The chemical problem at this site is to satisfy acidic side chains, exposed backbone and small nonpolar patches with a single protein surface. The target is a Thoeris anti-defense 2-like domain-containing protein from Pseudomonadota, possibly just one domain of it, and the binder is a nanobody. Every structure and effect described here comes from computational prediction, and none is measured.

Target sequence: MQTFIGTKIIKAEPRDKNYGPPEHHGEPGYTVVYPDGYTSWSPKAAFEEAYRPSDGLPFGLAVEALKKGRRVARAGWNGSGMFLFLVPGSTFKVNRAPLLGIYPEGTEINYHSHIDMKTAQDTVVPWLASQTDVLADDWQIVD

Starting nanobody: EVQLVESGGGLVQAGGSLRLSCVASGITLGNFRKAWYRQPPGNERDWVATIGAIRTNYADSVKGRFTVSRDNAKNTLYLQMNSLEPEDTATYYCWDFRRRIWGQGTLVTVSS

Numbering runs sequentially along each chain and follows no antibody scheme. Initially, the binder's CDR1 lies against target D55, A75 and D138, CDR3 reaches from target P14 to E48 and G56, and the framework meets the strand carrying target R15. Each mutant is made from the baseline, meaning the best design so far.

F32H/R100Y on the binder sends predicted binding far below the baseline. In CDR1, F32 packs against target D55, A75 and D138, while R100 in CDR3 hydrogen-bonds to the backbone of target E48 and Y51. The mutant has no reliable modelled pose, and the loss cannot be assigned to either replacement.

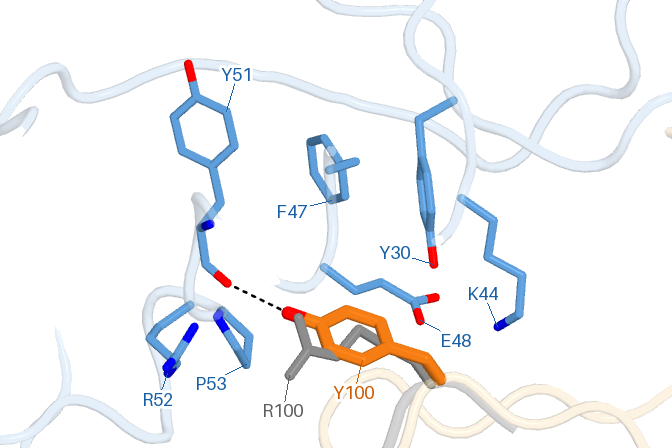
R100Y near target E48, Y51, R52 and P53, with the old side chain gray, the new one orange and target residues blue. In every panel, a dashed line is a polar contact in that particular model; the text counts only contacts that most of the models share.

The F32Y/R33H form is predicted to perform much worse than the baseline. Binder R33, in CDR1, makes a salt bridge to target D55 that a shorter, mostly neutral histidine is unlikely to keep. Tyrosine also adds a hydroxyl to the packed ring next door, and without a dependable pose the effects cannot be separated.

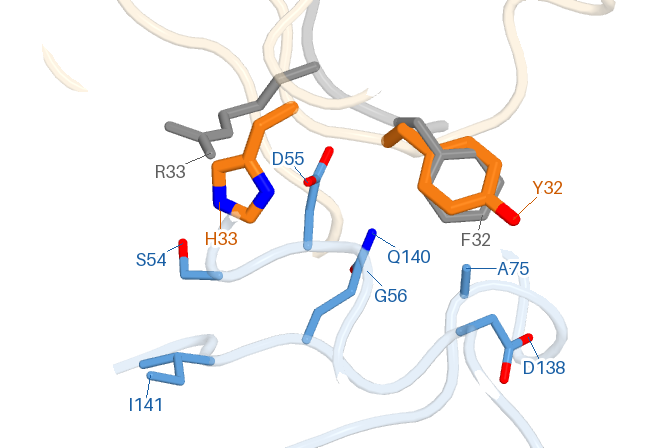
F32Y and R33H beside target D55, A75, D138 and Q140.

With R33K/G52N/R55I, recognition of the target is expected to improve. Binder K33 gives up the salt bridge but keeps its backbone hydrogen bond to target D55, and adds bonds to target S54 and the I141 backbone. In CDR2, where the old residues make no lasting contact, N52 bonds to the target V142 backbone and I55 rests on target D143. Binder N31 and A53 also gain backbone bonds to target Q140. This grip on the target's C-terminal stretch plausibly explains the gain, and all three replacements enter the baseline.

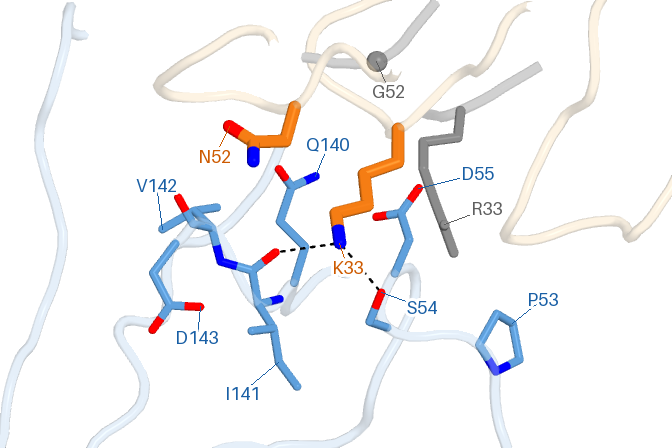
R33K and G52N with target S54, D55 and Q140 to D143.

R98Y in the binder's CDR3 brings predicted binding sharply down. The arginine lies against target G56, and the tyrosine mutant finds no convincing pose. A flexible cation may suit the neighborhood of acidic target D55 better than a rigid ring does.

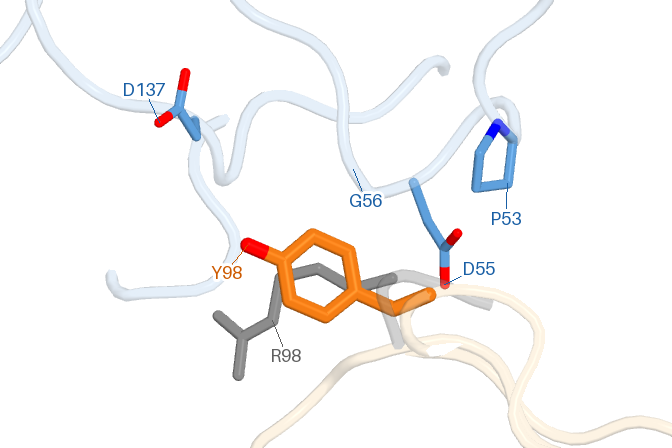
R98Y near target P53, D55, G56 and D137.

Against the target, the F97W form fares far worse than the baseline in the model. Binder F97, also in CDR3, only grazes target P53 and D55, yet enlarging it leaves no trustworthy pose. Such light contact explains little, though the indole may be too bulky for the loop's position.

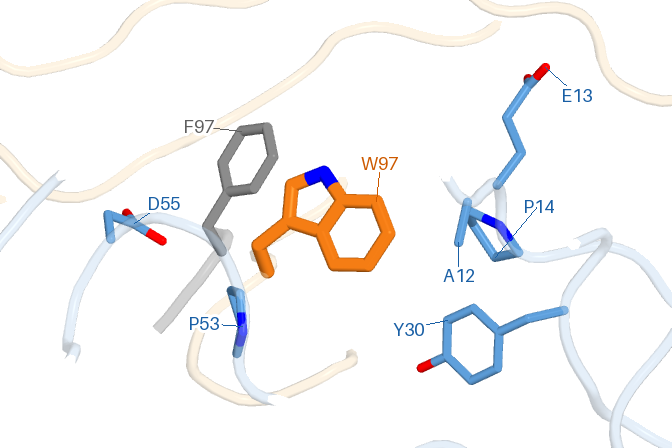
F97W with target P14, Y30, P53 and D55.

Should F32Y/W95F be made, predicted recognition deteriorates severely. The binder's F32 ring, against target D55, A75 and D138, gains a hydroxyl, and its CDR3 tryptophan, against target P14, shrinks. Both changes are conservative, but together they leave the pose unresolved, and either could be responsible.

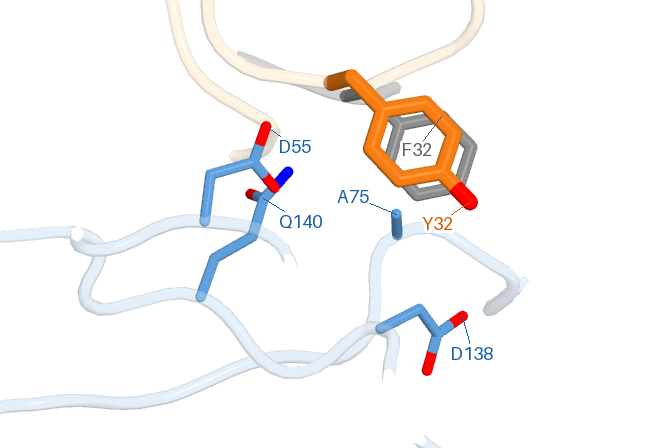
F32Y beside target D55, A75, D138 and Q140.

N52Y/F97Y on the binder causes a large drop in predicted binding. Tyrosine removes the amide that bonds binder N52 to the target V142 backbone, and adds a hydroxyl to the ring skimming target P53. Losing that bond is a reasonable suspect, but no credible pose is available to confirm it.

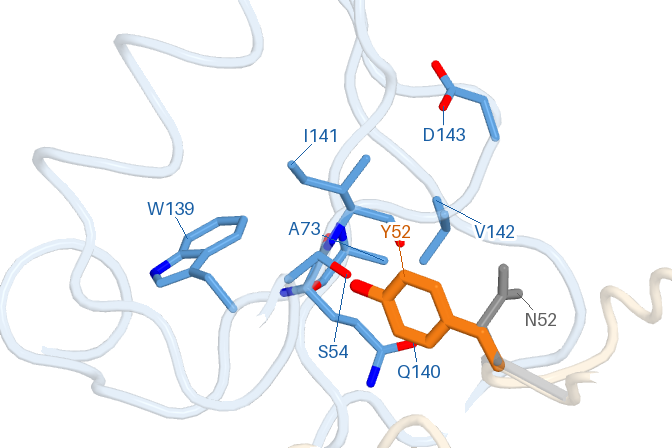
N52Y near target Q140 to D143, with the mutant laid onto the earlier design's pose.

The N52G form is computed to perform far worse than the baseline. Restoring the original CDR2 glycine removes the hydrogen bond and packing with target V142. The backbone bonds from binder N31 and A53 to target Q140 go too, as does the bond from binder K33 to target I141. This single reversion suggests that the asparagine holds the wider network in register.

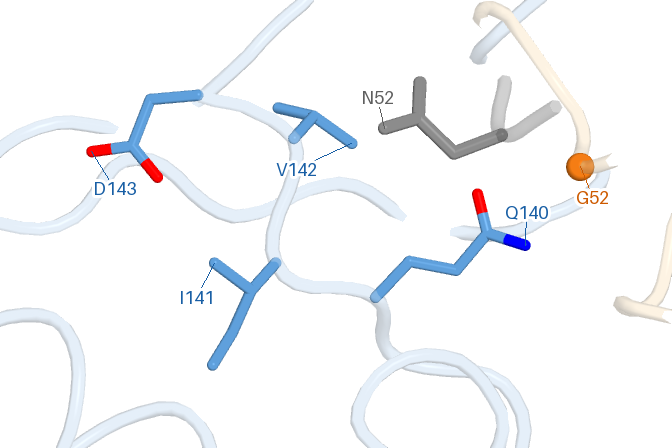
N52G beside target Q140, I141, V142 and D143.

If N31L is made, recognition is expected to weaken. The binder's CDR1 asparagine packs against target A75 and hydrogen-bonds to its backbone, whereas leucine merely brushes A75 and D55. Binder F32 slips from target A75 toward G56, and binder K33 loses target I141. A new bond from binder N52 to target D55 apparently does not compensate, so a small polar side chain seems the better fit at position 31.

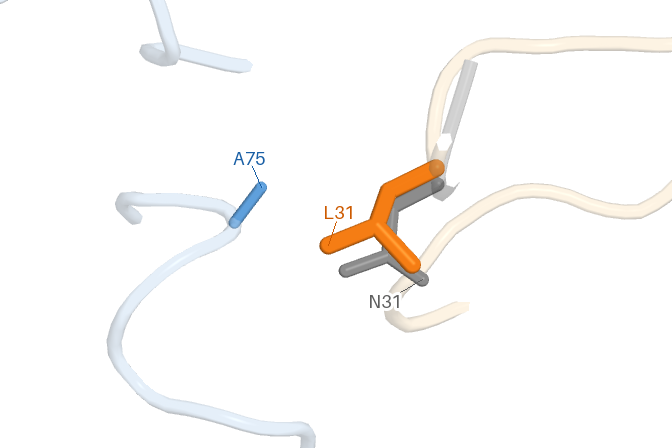
N31L at target A75, with the old binder laid onto the new pose.

F97L on the binder raises predicted binding. Where phenylalanine only skims the surface, leucine settles against target P53. Binder K33 now also packs against target Q140, and binder R98 against target D55. Given the tryptophan result, a smaller hydrophobe probably lets CDR3 seat more closely, and L97 joins the baseline.

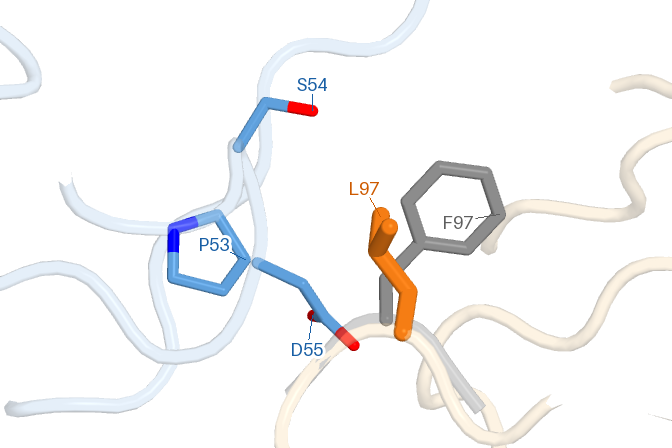
F97L beside target P53, S54 and D55.

Against the target, the I54V/L97I/R98H form is predicted to fall short of the baseline. Binder I54, in CDR2, covers target G81, F83 and V142, while valine contacts target Q140 instead. In CDR3, I97 still meets target P53, and H98 trades contact with target G56 for P53 and a hydrogen bond to D55. Leaving the nonpolar patch may be the main cost, although the three replacements are not tested separately.

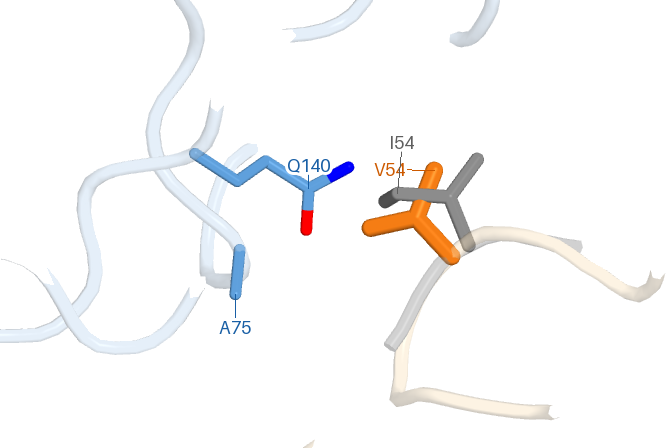
I54V near target A75 and Q140, with the old binder laid onto the new pose.

With N52G/L97G, modelled recognition deteriorates greatly. The binder loses the side chains that meet target V142 and P53, and no reliable pose remains. N52G is already very damaging alone, so this mutant says little about glycine at position 97.

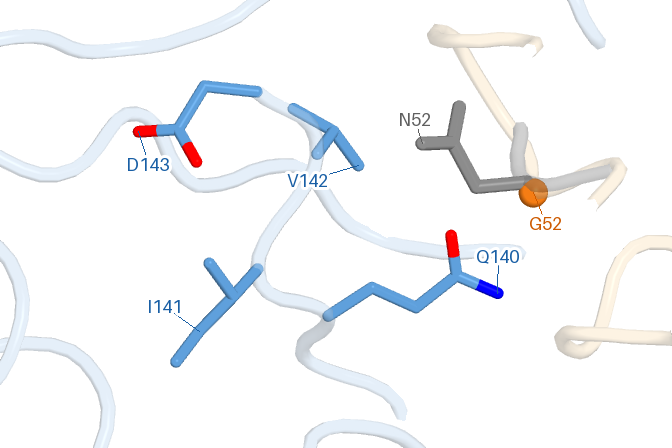
N52G near target Q140 to D143, with the mutant laid onto the earlier design's pose.

K34H/R100L on the binder moves predicted binding up. Position 34, in CDR1, has no persistent target contact before or after. In this baseline, binder R100 forms a salt bridge with target E48 and bonds to the target Y51 backbone. Leucine gives up both but keeps the packing against target E48 and P53. Nonpolar contact may be enough here, though the contacts do not explain the gain and H34 could act indirectly. Both replacements are carried forward.

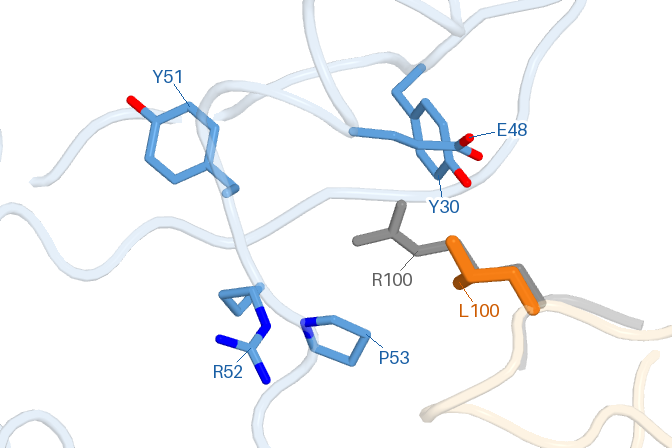
R100L with target Y30, E48, Y51, R52 and P53.

The N31T/F32L form is expected to perform far below the baseline. It replaces both the binder amide that bonds to the target A75 backbone and the ring that spans target D55, A75 and D138. No dependable pose emerges, perhaps because the smaller side chains cannot maintain this CDR1 footing.

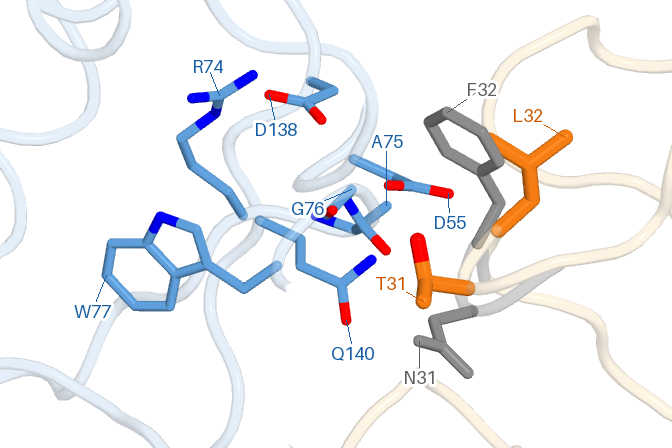
N31T/F32L near target D55, A75, W77 and D138, with the mutant laid onto the earlier design's pose.

Should R98G be made, predicted recognition falls steeply. Binder R98 now packs against target D55, and removing its side chain leaves the pose undetermined. Since tyrosine also does poorly, arginine's reach and charge may both matter, although glycine could additionally loosen CDR3.

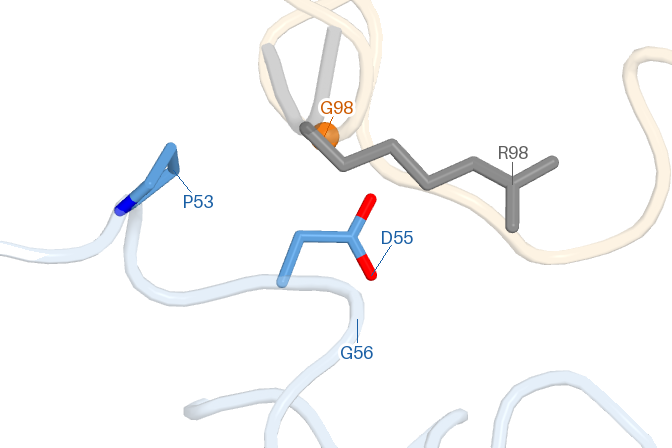
R98G near target P53, D55 and G56, with the mutant laid onto the earlier design's pose.

F32D/I55N/L97I on the binder takes predicted binding far down. D32 keeps none of the ring's packing, and N55 loses isoleucine's faint contact with target V142 and D143. I97 packs against target P53, which L97 only grazes in this baseline, but binder N52 loses its bond to target V142. Repulsion between binder D32 and target D55 and D138 is a likely contributor, though it is not isolated.

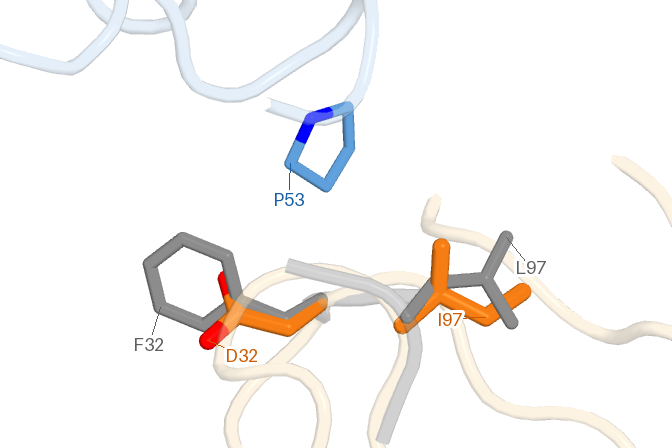
F32D and L97I with target P53, and the old binder laid onto the new pose.

Against the target, the I54Y form does much worse than the baseline in prediction. The binder's isoleucine covers target G81, M82, F83 and V142. Tyrosine loses F83, reaches target A73 and bonds to the M82 backbone. Meanwhile binder N52 loses target V142, and binder K33 no longer packs against target Q140. The larger ring appears to gain its bond by displacing more valuable neighbors.

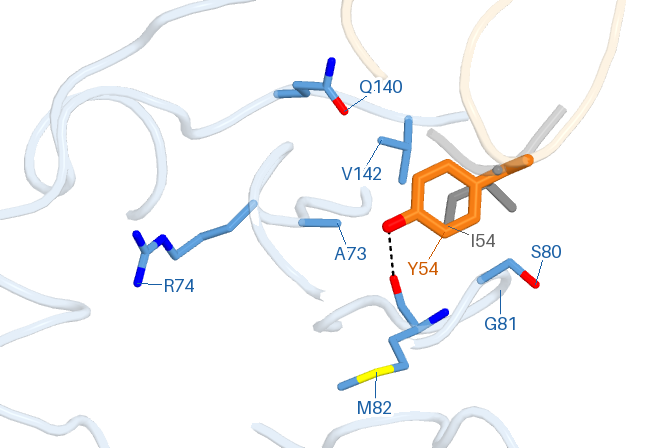
I54Y among target A73, G81, M82, Q140 and V142.

The best design overall carries R33K/K34H/G52N/R55I/F97L/R100L. It has a confidently modelled interface and is predicted to bind far better than the starting nanobody.

Final nanobody: EVQLVESGGGLVQAGGSLRLSCVASGITLGNFKHAWYRQPPGNERDWVATINAIITNYADSVKGRFTVSRDNAKNTLYLQMNSLEPEDTATYYCWDLRRLIWGQGTLVTVSS

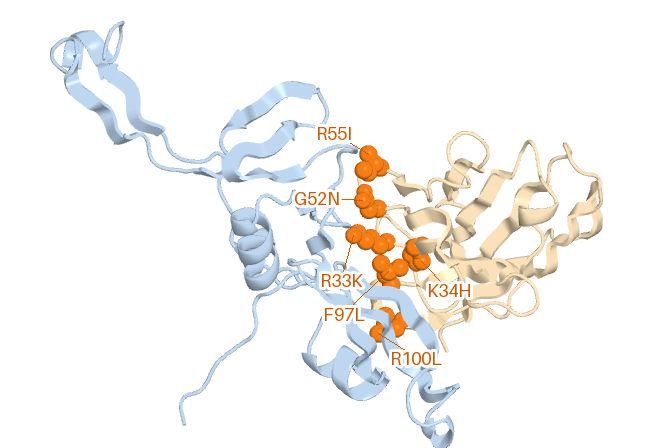
The whole final complex, with the target pale blue, the binder pale orange and side chains that differ from the start as orange spheres.

The predictions favor a binder that hydrogen-bonds along target Q140 to D143, using asparagine at binder position 52, supported by K33, N57 and the backbones of N31 and A53. They also favor asparagine at 31 for the target A75 backbone, isoleucine at 54 for the patch around target F83, and arginine at 98 beside target D55. Phenylalanine at binder 32 is worth keeping, since every mutant that changes it fares badly, although always alongside other replacements.

Near target P53, the models prefer leucine at binder 97, despite its light final contact, and accept leucine at 100 in the company of H34. Binder W95 and W102 cover target P14, and binder D46 pairs with target R15, but none of these is tested alone. The predictions argue against bulky aromatics at binder 54, 97 and 98, glycine at 52 or 98, leucine at 31 and, less certainly, negative charge at 32.